Mutating a helical minibinder against a DUF5667 domain-containing protein

Target, from Candidatus Woesebacteria: MGSVLITSLLTLQLVFSSPFIGQATDTPRLRGQELREQAQLRNEEKRATIAARFTEIRRQRITNFFNRLIKRLESAIARLEKLIERIESRIAKIEEEEEDLATGPITEQVNEAKAMLADAKADLEAAKDNFEALLDSDEPKEVFNEVRGNIIDIKDALVEVHRILVNVIGDIKGLRVGTTGSPGVSPTP

Starting 65-residue binder: EELEKEIAQFFDADELLEEAELKAADSDDDDDEEFIEALKKVFQKFLKIFEKFLKLFEKIFEELL

A model of the two together, with the target as the first chain:
């Protein structure tokens, strides 16, 4: 996949098939036009070779860098999923033991966090696809800004999921000890 | 050359985060408070790596151009 795609610039050899028939042209004007076309093809071929060499090295570097972040995002998501599982198990135990306790608001927050986390997970897969498009784009700066924005949005979603779940744990502890919803003295903003 | 140093620092920080993730995995079956504390530590380190990632991502992209 990687180095084979670089050979696509080498297909410039196919582009010249029409112009080189100029060996049949003796007029100075047609000959000059063919010489300019041949020079353009040589310049494009030289640029393509240089670009392919630098692009290959830099593609590997930025891809390795991006993959490291992706692994960290995936790990963060997995840990938040485990936290959700623990919270859901705790809520189910509370509901089984105390049918009159109002767990509805807490369950609603957990479901919201769960939906946000699922969306972030899907967005992470889309960001991988957008990153692949970056390496081959005609407009690489615009695609880069999009990928950067994707990553930031995913991070912001995980921060919010984390905040929601930590607050939920505090609320569950309040239910268990029978605290009457300690009025606004909770230090968790 | 400056970019190479920053990339090396990023990989060092990434290795430290990986070690923190492995340590937090050992406490997954612990008390809820212990699990939450481990999660917070890993998440804070993740945020530091993310900040470094954004700075270096743009620098590495500019090199690609």
């Amino acid at each position: 996949m990687g180095s084979v795609l670089i050979t696509s610039l080498l297909t410039l050899q196919l582009v010249f098939s029409s112009p080189f028939i100029g060996q049949a042209t003796d007029t100075p004007r047609l000959r000059g036009q063919e010489l300019r076309e041949q020079a353009q093809l040589r310049n494009e071929e030289k640029r393509a070779t240089i670009a392919a060499r630098f692009t290959e090295i830099r593609r590997q570097r930025i891809t390795n860098f991006f993959n490291r972040l992706i692994k960290r995002l995936e790990s963060a998501i997995a840990r938040l999923e485990k936290l959700i599982e623990r919270i859901e198990s705790r809520i189910a135990k509370i509901e089984e033991e105390e049918e009159d306790l109002a767990t509805g608001p807490i369950t609603e927050q957990v479901n919201e966090a769960k939906a946000m986390l699922a969306d972030a997970k899907a967005d992470l897969e889309a960001a991988k696809d957008n990153f692949e498009a970056l390496l081959d784009s005609d407009e690489p700066k615009e695609v880069f800004n999009e990928v950067r924005g994707n990553i930031i949005d995913i991070k912001d979603a995980l921060v919010e999921v984390h905040r929601i779940l930590v607050n939920v744990i505090g609320d569950i502890k309040g239910l268990r000890v029978g605290t009457t919803g300690s009025p606004g003295v909770s230090p968790t903003p | 050359e400056e970019l190479e140093k920053e990339i090396a620092q990023f990989f060092d920080a990434d290795e430290l985060l990986e070690e923190a993730e492995l340590k937090a995995a050992d406490s997954d079956d612990d008390d809820d408070e212990e699990f939450i504390e481990a999660l917070k530590k890993v998440f804070q380190k993740f945020l530091k790596i993310f900040e470094k990632f954004l700075k270096l991502f743009e620098k590495i992209f500019e090199e690609l151009l």

The site was a helical surface where the target's hydrophobic residues, including I62, F65, L69, F144 and I151, lay among many arginines and lysines. The binder met it with two helices joined by a loop. All structures and binding effects here came from computation, with nothing measured. Each round mutated the template, meaning the best design up to that point.

1. The thing to know about D14S+L39E is that it strengthened the predicted interaction. In the binder's first helix, S14 still touched target R68 but gave up the aspartate's salt bridges to R68 and R72. In the second, E39 traded leucine's contacts with target L83 and H162 for a salt bridge to R79. This round could not divide the credit, and both mutations entered the template.

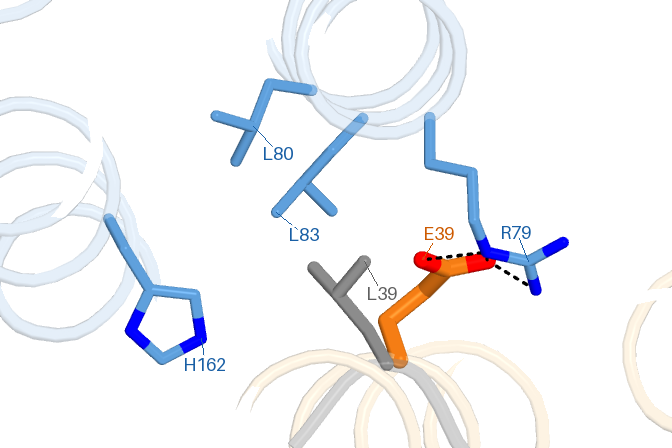
L39E near target R79, L83 and H162, with the old side chain gray, the new one orange and target residues blue. These views use one predicted model apiece and draw its polar contacts as dashes; the text counts only contacts that most of the models share.

2. It would seem that E21F+L64N left predicted affinity lower. In the first helix, F21 rested against target R79 but lost glutamate's salt bridge to R72 and hydrogen bond to S75. Near the binder's C-terminus, N64 kept target R58 and lost R59. Either change could have been responsible, and neither was kept.

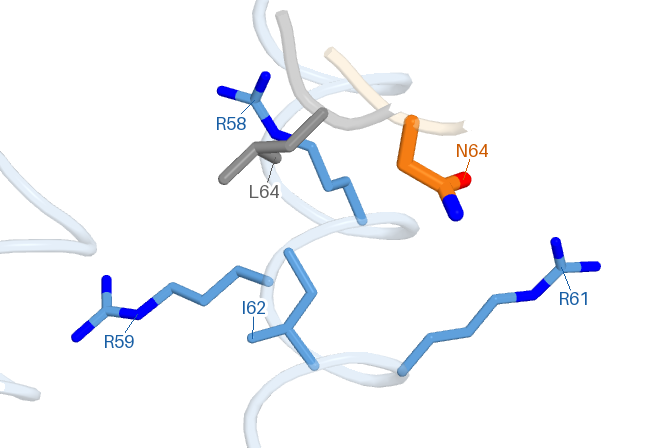
L64N beside target R58, R59, R61 and I62.

3. For L64N alone, modelled affinity fell relative to the template. Leucine had lain against target R58 and R59, whereas asparagine touched R58 and I62. Arginine has a greasy stem beneath its charged tip, which a leucine probably covered better than a polar amide did.

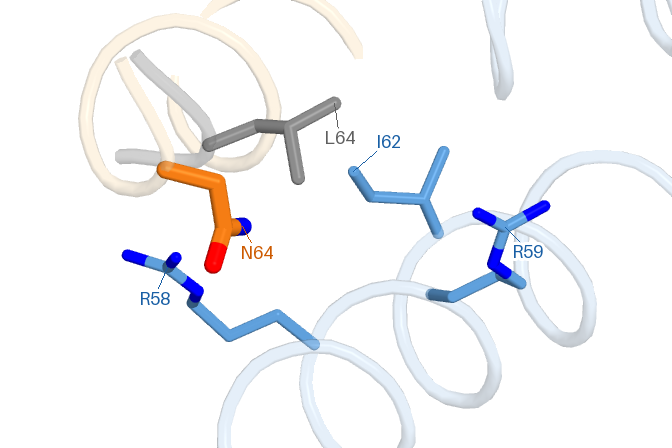
L64N with target R58, R59 and I62.

4. Predicted affinity following L54K turned out about unchanged. This second-helix leucine had touched target I152, while lysine found no lasting partner. That contact apparently mattered little, and the template kept L54.

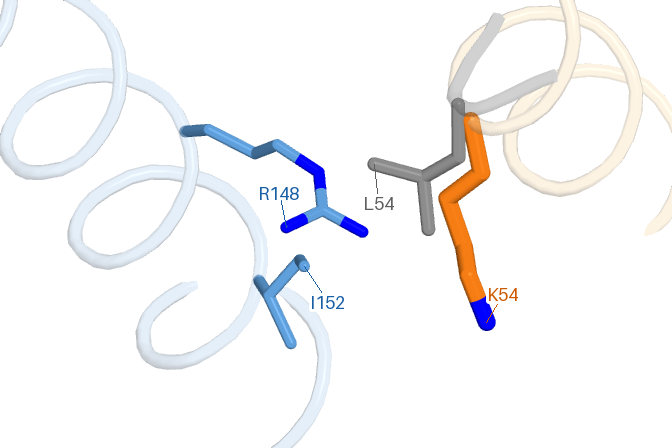
L54K near target R148 and I152.

5. F46W weakened the computed interaction. Midway along the second helix, phenylalanine had sat against target R72, L73 and A76. Tryptophan hydrogen-bonded to the R72 backbone and reached K155 and L158, but binder F10 and S14 lost touch with target R68. The larger ring may have nudged the first helix out of place, and it was not kept.

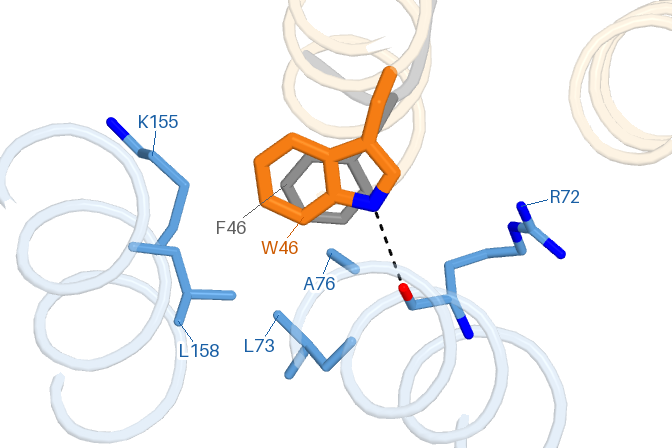
F46W among target R72, L73, A76, K155 and L158.

6. V42L appeared to leave predicted affinity higher. Both side chains at this second-helix position touched target R79, though the longer leucine may have covered its stem better. Binder E21 also swapped a backbone hydrogen bond with R79 for a salt bridge, and binder F46 reached target L158. L42 joined the template.

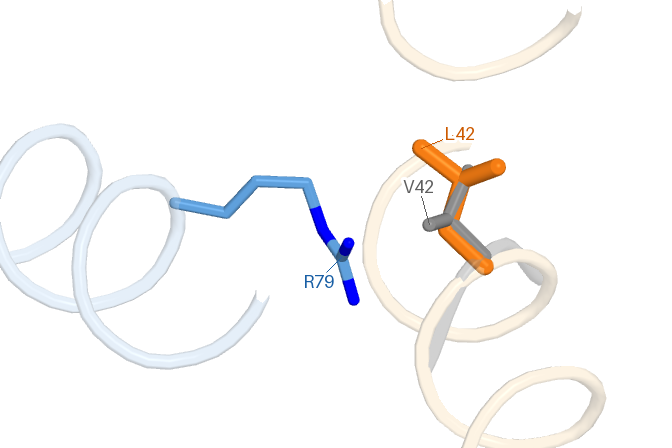
V42L next to target R79.

7. With L64N on the updated template, modelled affinity fell sharply. Asparagine again exchanged target R59 for I62, and at a distance binder F10 and S14 came away from target R68. The result reinforced the case for a nonpolar residue at 64, so leucine stayed.

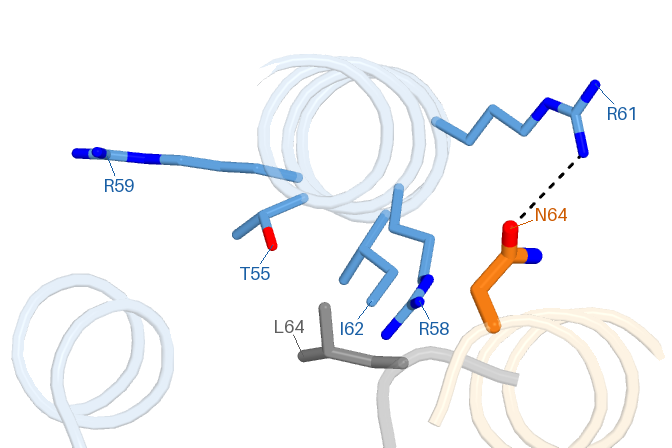
L64N surrounded by target T55, R58, R59, R61 and I62.

8. Computed affinity following F46W, now alongside L42, turned out much lower. Tryptophan retained phenylalanine's partners, adding target K155 and the hydrogen bond to the R72 backbone. Binder F11, however, lost target F65, and binder S14 stopped nestling against R68 and R72, although it gained a hydrogen bond to R68. Crowding again seemed plausible, and F46 remained.

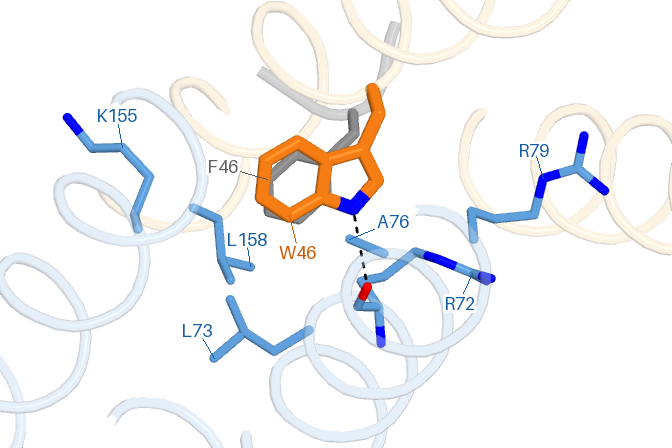
F46W with target R72, L73, A76, R79, K155 and L158.

9. E39L, which restored the starting residue, greatly weakened the predicted interaction. Leucine touched target L83 but gave up both the contact and the salt bridge with R79. Because S14 stayed in place, this isolated position 39: in this template glutamate was strongly favored, probably for pairing with the arginine, and it was retained.

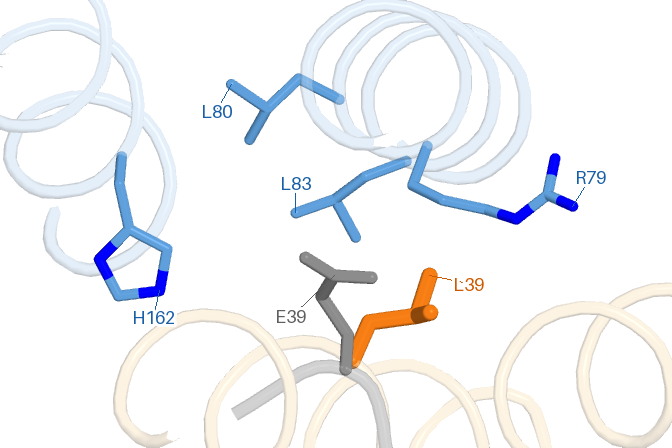
E39L near target R79, L80, L83 and H162.

10. F11R+A25S seemed to leave predicted affinity far lower. In the first helix, F11 had lain against target N64, F65 and R68, while R11 kept only R68 and put one positive charge beside another. Position 25 merely grazed target K82 as either alanine or serine. F11R was the likelier culprit, though it was never tried alone, and both were dropped.

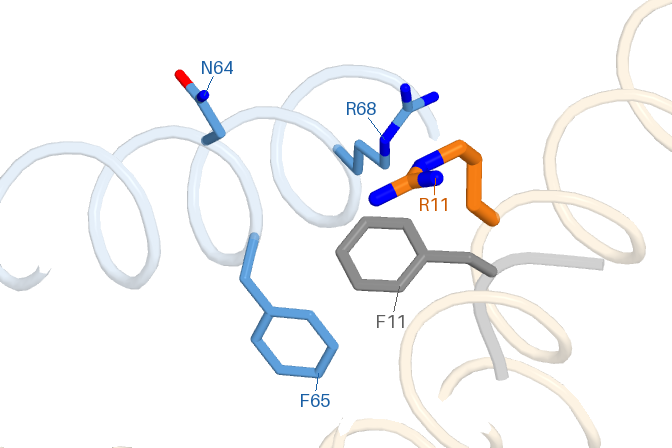
F11R facing target N64, F65 and R68.

11. For the F57W variant, modelled affinity fell. This second-helix phenylalanine had filled a largely hydrophobic pocket of target I62, F65, F66, F144, V147, R148 and I151. Tryptophan reached F131 and L134 but lost I62 and I151, and binder F61, L64 and L65 each shed contact with the target. The extra bulk probably disturbed the end of the helix, and F57 stayed.

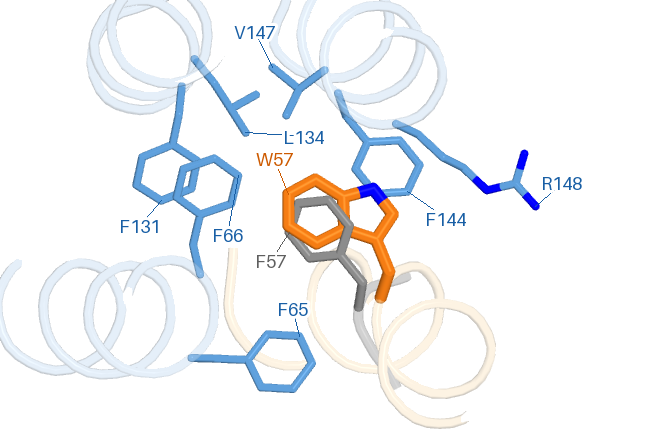
F57W among target F65, F66, F131, L134, F144, V147 and R148.

12. Predicted affinity following D29I turned out higher. This loop position made a backbone hydrogen bond to target R86 before and after, so its own contacts did not explain the gain. Nearby, binder D32 settled against target R90 and binder I36 against L83 and V166, perhaps because the loop sat differently. I29 was carried forward.

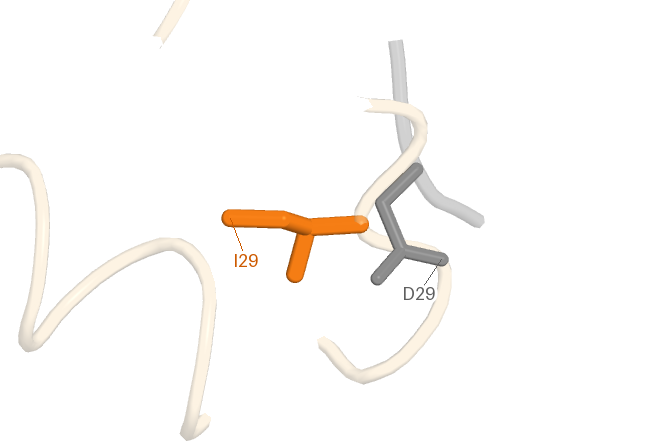
D29I, with no target residue close enough to be drawn.

13. The thing about L17E is that it sharply weakened the computed interaction. This first-helix leucine had leaned on target R72, while glutamate held no stable contact despite its complementary charge. New salt bridges from binder E15 to target R68 and binder E58 to target R148 did not compensate. R72 apparently needed nonpolar cover here, and L17 was kept.

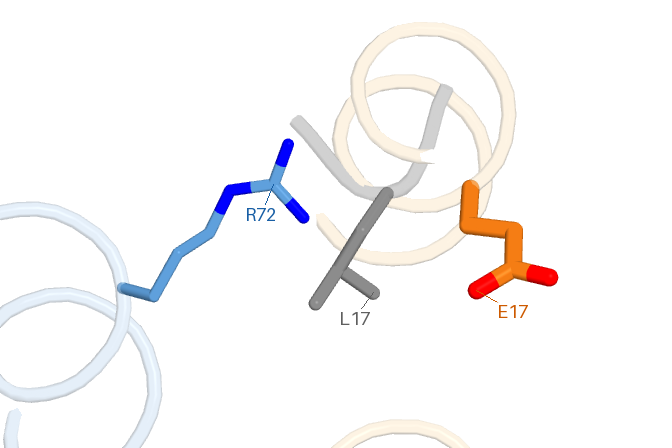
L17E beside target R72.

14. F46W on the template carrying I29 left predicted affinity much lower. Tryptophan once more added target K155, L158 and the hydrogen bond to the R72 backbone, while binder S14 lost its contact with target R68 and its hydrogen bonding to R72. In each background, the bigger ring seemed to gain contacts at the first helix's expense. The template was left as it was.

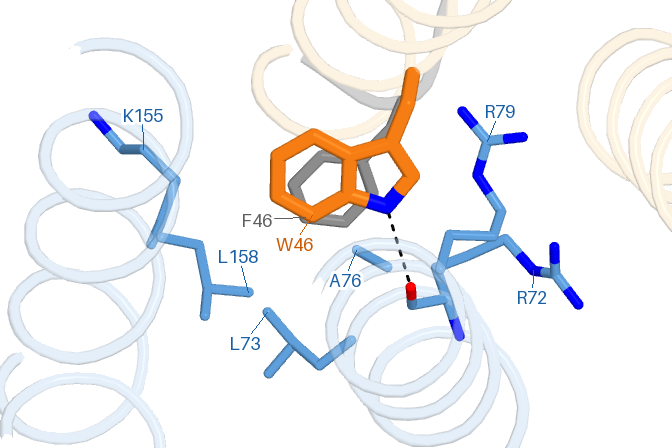
F46W amid target R72, L73, A76, R79, K155 and L158.

15. For E58K, modelled affinity stayed roughly level. Glutamate and lysine both touched target F144 from the second helix, presumably through their hydrocarbon stems, so the sign of the charge seemed unimportant. The template kept E58.

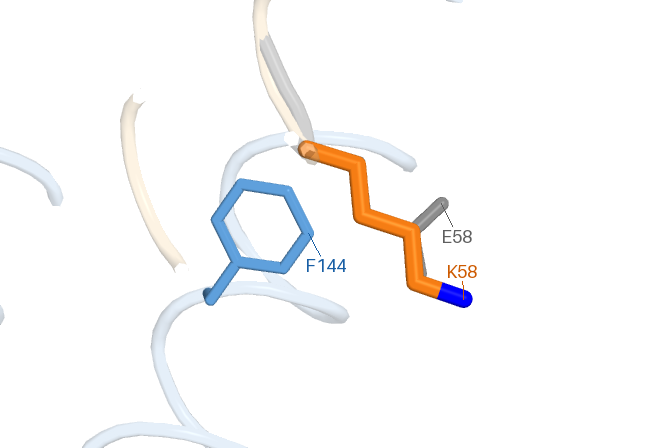
E58K against target F144.

16. Predicted affinity following E21F+L64N on this template turned out far lower. F21 gave up the salt bridges to target R72 and R79 and the hydrogen bond to S75, leaving a backbone hydrogen bond to R79. N64 lost target R59 while gaining I62 and a hydrogen bond to R61. Since L64N had been harmful alone, the cost of E21F remained uncertain, and neither was adopted.

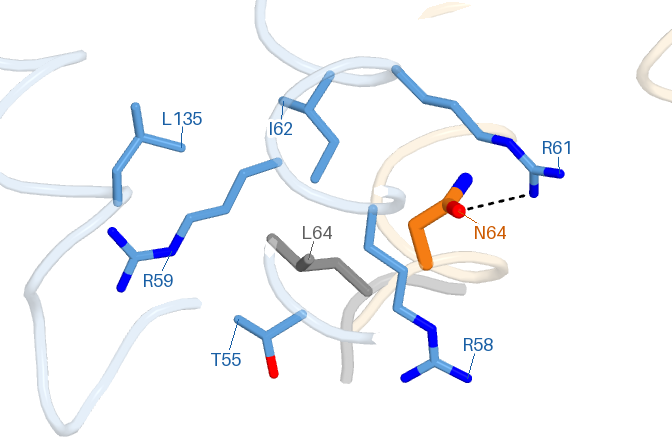
L64N near target T55, R58, R59, R61, I62 and L135.

The best design overall was the round 12 template, carrying D14S+D29I+L39E+V42L. Its predicted binding was far better than the starting design's, and its interface was modelled with confidence.

Final sequence: EELEKEIAQFFDASELLEEAELKAADSDIDDDEEFIEAEKKLFQKFLKIFEKFLKLFEKIFEELL

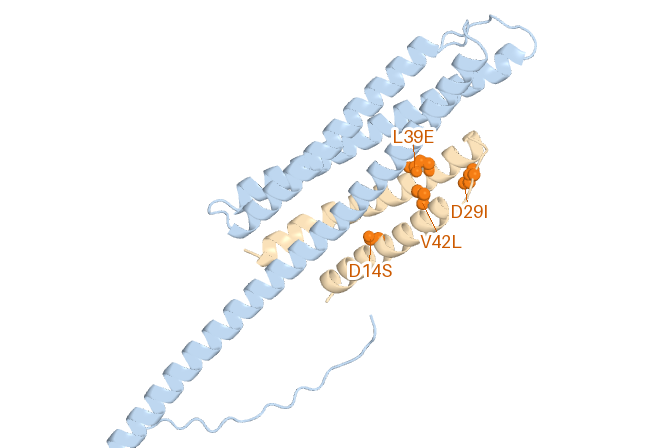
The final complex, with the target pale blue, the binder pale orange and side chains that differ from the start shown as orange spheres.

For this target, the predictions favored a hydrophobic second helix built around binder F43, F46, F50, F53, F57 and F61, lying along the target from H162 to F144. Only 46 and 57 among these were tested, and both did better as phenylalanine than as tryptophan.

Around that core, the target's arginines seemed to want both cover and charge. The predictions favored leucine at binder 17 against R72, at 42 against R79 and at 64 against R58 and R59, along with glutamate at 39 to pair with R79. Binder F11 against target F65 and R68, and binder E21 between target R72 and R79, looked worth keeping, though both were changed only in double mutants. Isoleucine at loop position 29 helped for unclear reasons, S14 was never assessed alone, and 54 and 58 each tolerated lysine.

The predictions argued against enlarging the rings at 46 and 57, making 17 or 64 polar, removing the acid at 39 and, less certainly, placing a positive charge at 11 beside target R68.